Biochemist: The target is the hydrogenase expression/formation protein HypC from Methanosarcinaceae: MCIAIPGKISKIIDENKAEVDFGGVFRDVNLDLLGGASEINVGDHVLVHVGYAISVITEEEARLTAEAFEELLAANEEFDREIEDLKTESREVGA

The starting nanobody, numbered sequentially along its chain, is: QVQLQESGGGLVQPGGSLRLSCAASGTSSDSFLMGWYRQAPGKERELVASIFGEDIAAYAESVEGRFTISRDNVKNTLYLQMNSLKPEDTAMYYCRDFGSHSWGQGTQVTVSS

A model of the two together, with the target as the first chain:
Amino acid sequence: MCIAIPGKISKIIDENKAEVDFGGVFRDVNLDLLGGASEINVGDHVLVHVGYAISVITEEEARLTAEAFEELLAANEEFDREIEDLKTESREVGA
Amino acid sequence: QVQLQESGGGLVQPGGSLRLSCAASGTSSDSFLMGWYRQAPGKERELVASIFGEDIAAYAESVEGRFTISRDNVKNTLYLQMNSLKPEDTAMYYCRDFGSHSWGQGTQVTVSS
Repeated sequence: MCIAIPGKISKIIDENKAEVDFGGVFRDVNLDLLGGASEINVGDHVLVHVGYAISVITEEEARLTAEAFEELLAANEEFDREIEDLKTESREVGA
Repeated sequence: QVQLQESGGGLVQPGGSLRLSCAASGTSSDSFLMGWYRQAPGKERELVASIFGEDIAAYAESVEGRFTISRDNVKNTLYLQMNSLKPEDTAMYYCRDFGSHSWGQGTQVTVSS
């Protein structure tokens, strides 16, 4: 399963491509699934899935979606930390 | 305001499966984003899966490949299919509607031999 990431249109490159700001990381994004650039403006928020903008969203929707992704990232960091602690604990016991 | 009711929890052995449901009622909603959280004893509540619309899902690494979130907008019901359950999955599970900031009361999942 792939994730959808909210971003903000920073520049319209051509009919089928825009530059999208993902919190300071800029990537080119395909607009074909939205029907091209005619339905968007610089400053609009979009959901991006596998390099394609799939939906124009409101600023509130973008914030809530980003919040959900940050919460998933926090869960992933805690999981990674637990795994690393187990590795350290095992190494120390074995010594 | 949206009201959420979870069900489907229970006691299951490691490796087993459960399917959680979250029925939404109240104000008709264009909920665009929903999720499942869990809270184990002594831990903070954590998001384990979210879904945008009906088909764009994201998962915590601890559950990816084992859990599947889905929803049925006709029935206004959110689902979590949990397979290959582990003792570490033991927790109270809650659904959330992000747009309305609504939570359910939770359903307990216990994975124990």

Structural biologist: Every structure and binding effect here is predicted by computation rather than measured in a laboratory.

Biochemist: What does I56V do in the binder's CDR2?

Structural biologist: The modelled interaction is essentially unchanged, so the starting design remains the reference. Valine is one carbon smaller than isoleucine but still lies against the target's Ala4 and Ile54.

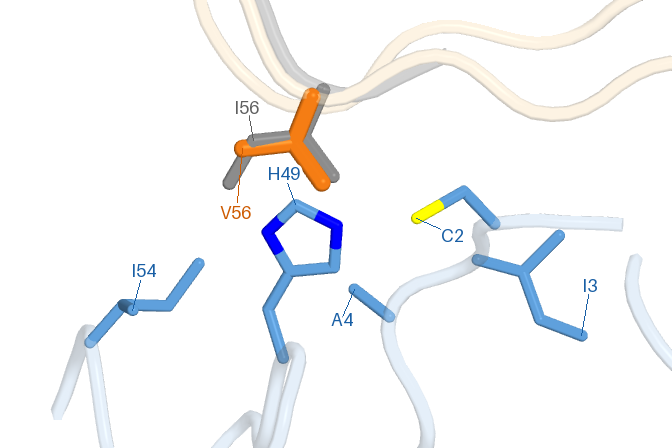
I56V near the target's Ile3, Ala4, His49 and Ile54, with the old side chain gray, the new one orange and target residues blue. Dashes in these pictures mark polar contacts in a single prediction; only those that persist from model to model count as bonds in the text.

Biochemist: And G53R, in the same loop?

Structural biologist: It scores above the reference and replaces it. Gly53 has no steady contact, while arginine just grazes the target's Ser55. So faint a contact does not explain the gain.

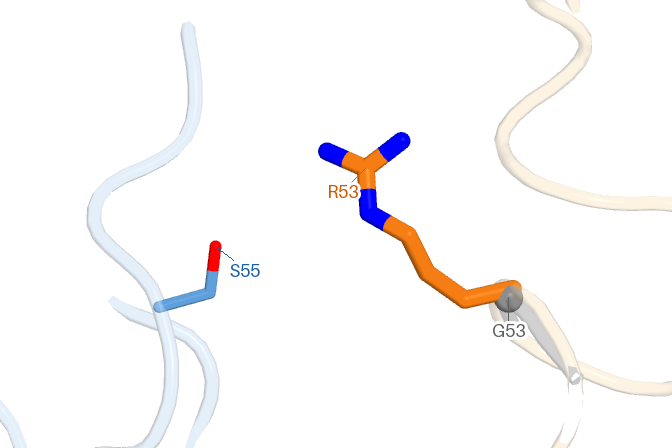
G53R beside the target's Ser55.

Biochemist: With Arg53 in place, how does A58D in CDR2 fare?

Structural biologist: The modelled interaction gets weaker, and alanine stays. Aspartate keeps alanine's contact with the target's Ile3, reaches Leu72 and hydrogen-bonds to the backbone of Ala4. Shedding water to put a charge among nonpolar side chains probably costs more than that bond repays.

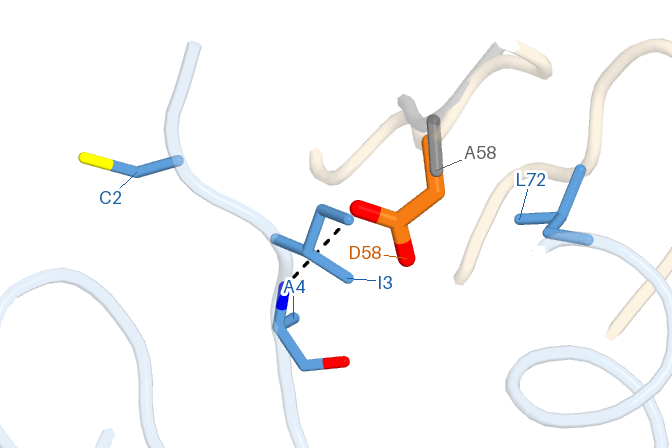
A58D with the target's Ile3, Ala4 and Leu72.

Biochemist: What about F52W, also in CDR2?

Structural biologist: This candidate scores above the reference and takes its place. Phenylalanine rests against the target's Leu47, Ser55 and Ile57. Tryptophan instead meets Ala4 and the helix residues Thr65, Ala68 and Phe69, hydrogen-bonding to Thr65. Its broad ring and NH donor seem to suit this mostly nonpolar patch. The binder's Phe32 also gains the target's Ile57, while the binder's Glu54 engages the strand at Ile54 and Ser55.

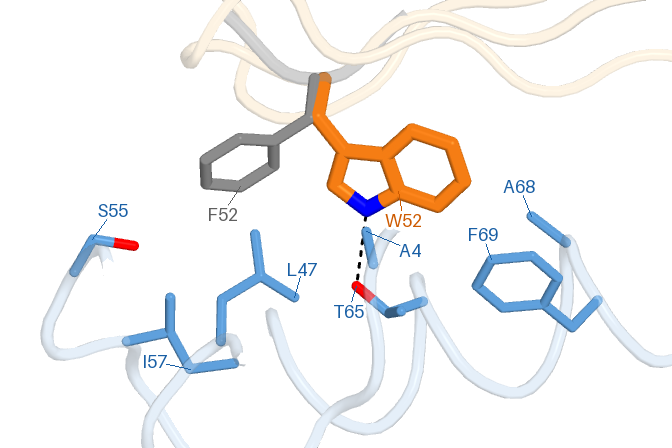
F52W amid the target's Ala4, Leu47, Ser55, Ile57, Thr65, Ala68 and Phe69.

Biochemist: Building on Trp52, what happens with E54D?

Structural biologist: The modelled interaction weakens, so glutamate is kept. Both acids touch the target's Ile54, but only glutamate hydrogen-bonds to Ser55. With the same charge and one methylene fewer, aspartate probably lacks the reach.

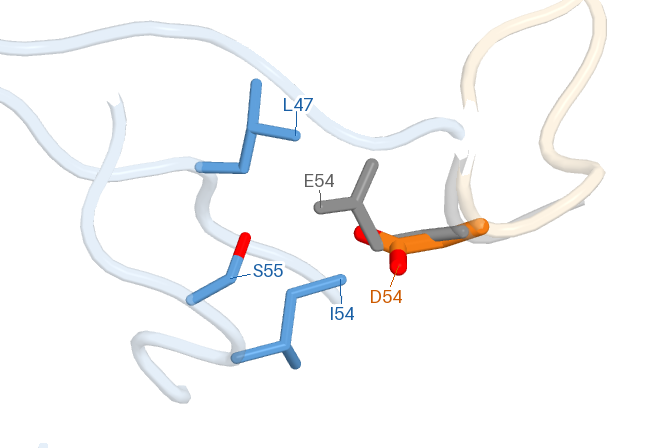
E54D with the target's Leu47, Ile54 and Ser55.

Biochemist: Over in CDR1, how does F32N compare?

Structural biologist: It scores far below the reference. Phenylalanine lies against the target's Ile57 and Glu61, whereas asparagine offers only a hydrogen bond to that glutamate. The binder's Trp52 shifts toward those two residues, losing Ala4, Ala68 and its bond to Thr65. The ring at 32 may therefore both cover the target and position its neighbour.

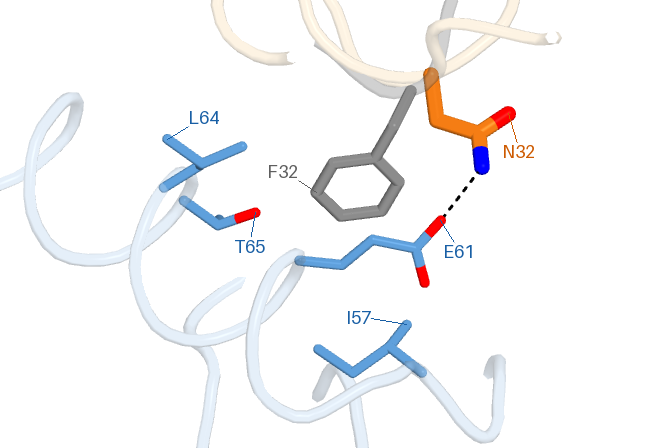
F32N with the target's Ile57, Glu61, Leu64 and Thr65.

Biochemist: What does F98W do in CDR3?

Structural biologist: It makes the modelled interaction weaker. Phenylalanine sits along the target helix at Leu64, Glu67 and Ala68. Tryptophan lets go of Glu67, and the binder's Trp52 loses Ala68, suggesting that the larger ring disturbs the fit along the helix.

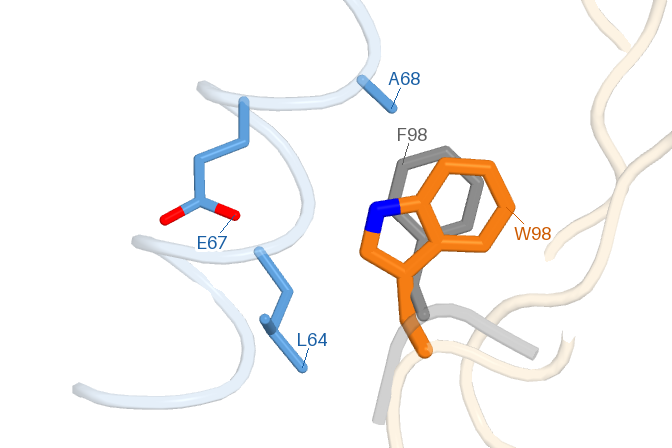
F98W against the target's Leu64, Glu67 and Ala68.

Biochemist: And A57T, back in CDR2?

Structural biologist: That scores level with the reference, which stands. Alanine only brushes the target's Ile3, and threonine makes no lasting contact, so this position seems to contribute little.

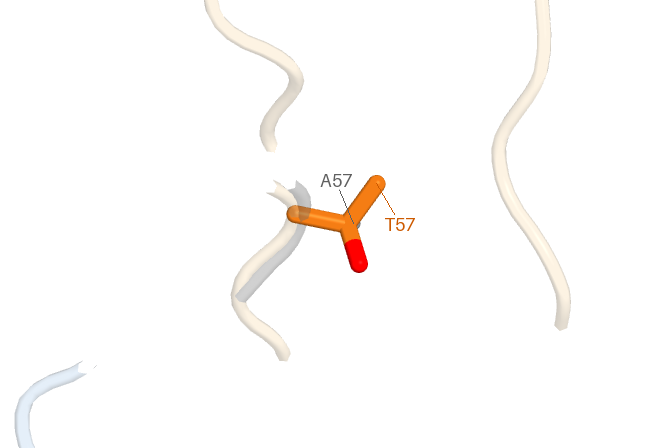
A57T, with no target residue close enough to be drawn.

Biochemist: How about I56L next door?

Structural biologist: There is no clear change in the modelled interaction, and isoleucine stays. In the present reference it touches the target's Ile3, His49 and Ile54. Leucine keeps them and adds Ala4. Together with valine, this suggests a site tolerant of different aliphatic shapes.

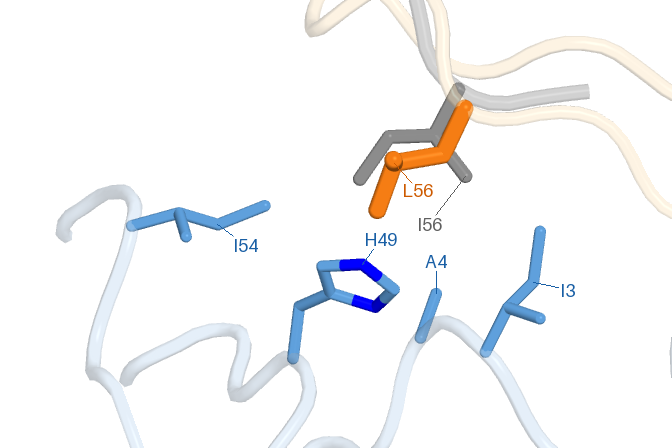
I56L with the target's Ile3, Ala4, His49 and Ile54.

Biochemist: What comes of L33G in CDR1?

Structural biologist: The modelled interaction gets much weaker. Leucine makes a hydrophobic contact with the target's Leu64, which glycine cannot supply. The binder's Trp52 also loses Ala4, Phe69 and its hydrogen bond to Thr65, so Leu33 may help support that ring.

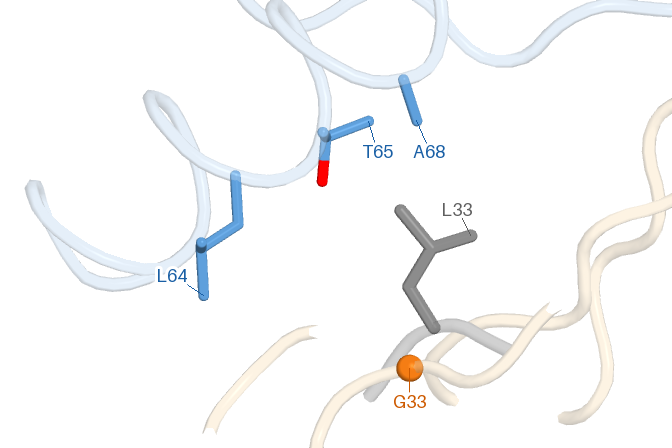
L33G near the target's Leu64, Thr65 and Ala68.

Biochemist: And L33Y at the same position?

Structural biologist: This candidate also scores far below the reference. Tyrosine meets the target's Ala68 instead of Leu64. The binder's Trp52 loses Ala68 and Phe69, and its Arg96 loses a salt bridge to the target's Glu67. The bulky ring probably crowds its neighbours.

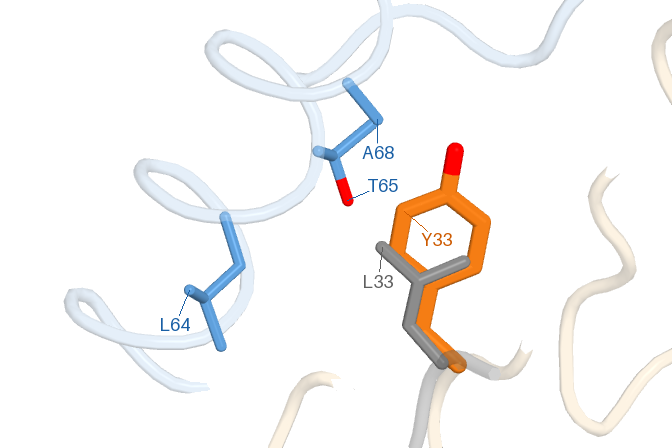
L33Y near the target's Leu64, Thr65 and Ala68.

Biochemist: Returning to CDR2, what does W52Y do?

Structural biologist: The modelled interaction is weaker, so Trp52 remains. Tyrosine touches the target's Leu47 and Thr65 and hydrogen-bonds to its Glu61, but gives up Ala4, Ala68, Phe69 and the bond to Thr65. The binder's Phe32 and Glu54 also lose the contacts they gain alongside tryptophan. Like phenylalanine, this single ring seems unable to fill tryptophan's place.

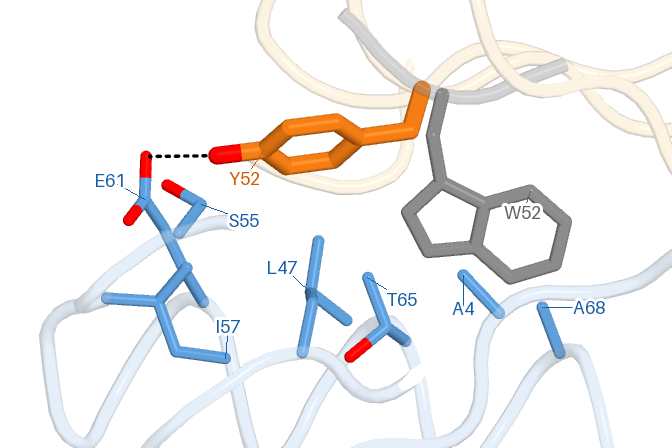
W52Y amid the target's Ala4, Leu47, Glu61, Thr65 and Ala68.

Biochemist: Where does L33H land?

Structural biologist: Far below the reference. The prediction cannot place this binder reliably, so there are no new contacts to compare with leucine's hold on the target's Leu64. With glycine and tyrosine also faring badly, the position appears to need leucine's size and nonpolar shape.

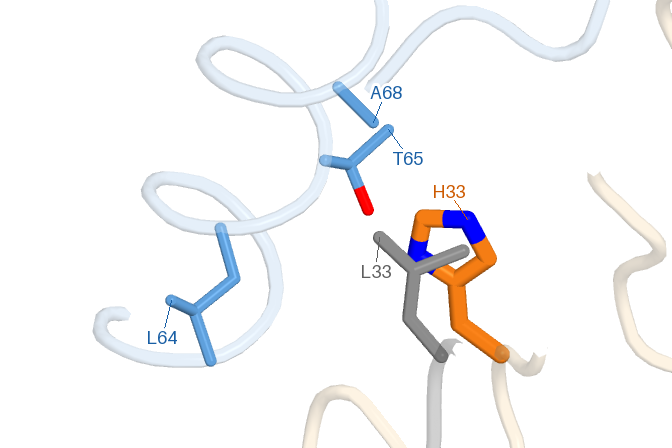
L33H with the target's Leu64, Thr65 and Ala68.

Biochemist: What about F98V in CDR3?

Structural biologist: The modelled interaction becomes much weaker, and the binding arrangement is uncertain. Valine may be too short to span the target's Leu64, Glu67 and Ala68 as phenylalanine does, though no dependable structure confirms that.

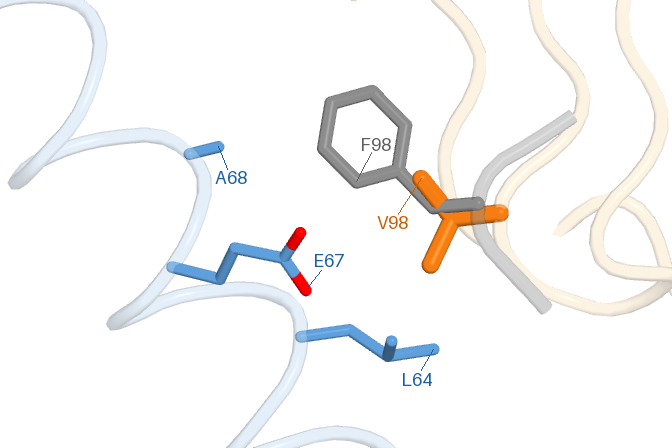
F98V laid onto the earlier design's pose, beside the target's Leu64, Glu67 and Ala68.

Biochemist: And F98L?

Structural biologist: It scores below the reference, though less severely than valine. Leucine only skims the target's Leu64 and Ala68 and misses Glu67. The binder's Trp52 loses Ala68, and its Ser62 loses the target's Phe79. Since tryptophan also falls short, phenylalanine's flat, medium-sized ring looks the closest fit.

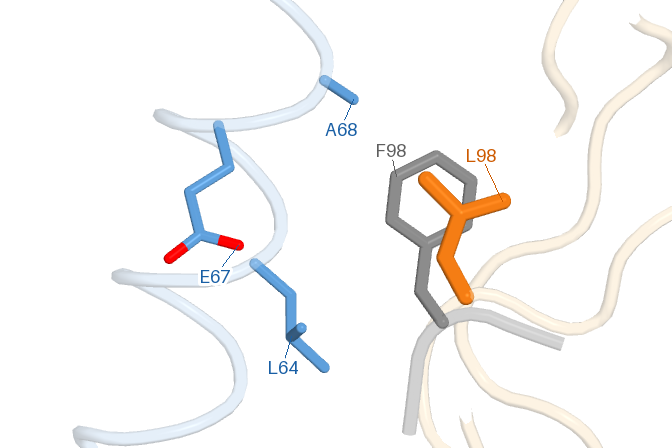
F98L against the target's Leu64, Glu67 and Ala68.

Biochemist: How does I56R in CDR2 turn out?

Structural biologist: The modelled interaction gets far weaker. Arginine loses isoleucine's contacts with the target's Ile3 and His49 and hardly reaches Ala4 and Ile54. Farther away, the binder's Lys43 loses its salt bridge to the target's Glu82. A long, charged side chain apparently does not suit this largely hydrophobic site.

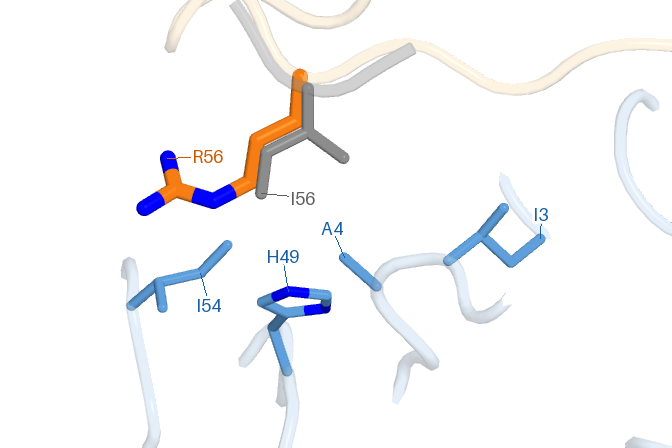
I56R with the target's Ile3, Ala4, His49 and Ile54.

Biochemist: Which design comes out best overall?

Structural biologist: The one carrying G53R and F52W, which scores far above the start, with moderate confidence in its predicted interface. In this model, the binder's Arg53 forms a salt bridge with the target's Glu61.

Its sequence is: QVQLQESGGGLVQPGGSLRLSCAASGTSSDSFLMGWYRQAPGKERELVASIWREDIAAYAESVEGRFTISRDNVKNTLYLQMNSLKPEDTAMYYCRDFGSHSWGQGTQVTVSS

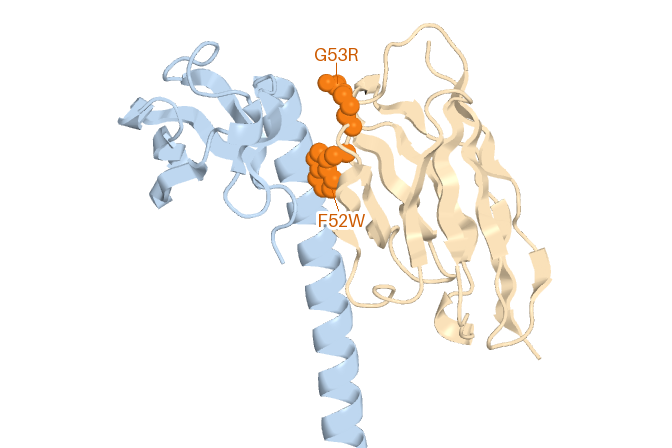
The final complex, with the target pale blue, the binder pale orange and the side chains that differ from the start as orange spheres.

Biochemist: So what does this target want from a binder?

Structural biologist: The predictions favor well-fitted nonpolar side chains along and beside its helix. On the binder, that means tryptophan at 52, covering the target's Ala68 and Phe69 and hydrogen-bonding to Thr65, with Phe32, Leu33 and Phe98 covering the helix from Glu61 to Ala68. Position 56 accepts isoleucine, leucine or valine. Among polar residues, they favor arginine over glycine at 53 and glutamate's reach at 54.

The binder's Arg96 and Lys43 pair with acidic helix residues, its Tyr37 hydrogen-bonds to the target's Glu71, and its Leu47 and Glu61 lie farther along the helix, though no swap tests these positions.

The predictions disfavor arginine at 56, aspartate at 58, smaller rings at 52, and replacements that alter size or polarity at 32, 33 and 98. A new hydrogen bond is not enough when it comes with lost hydrophobic contact or a poorly placed charge.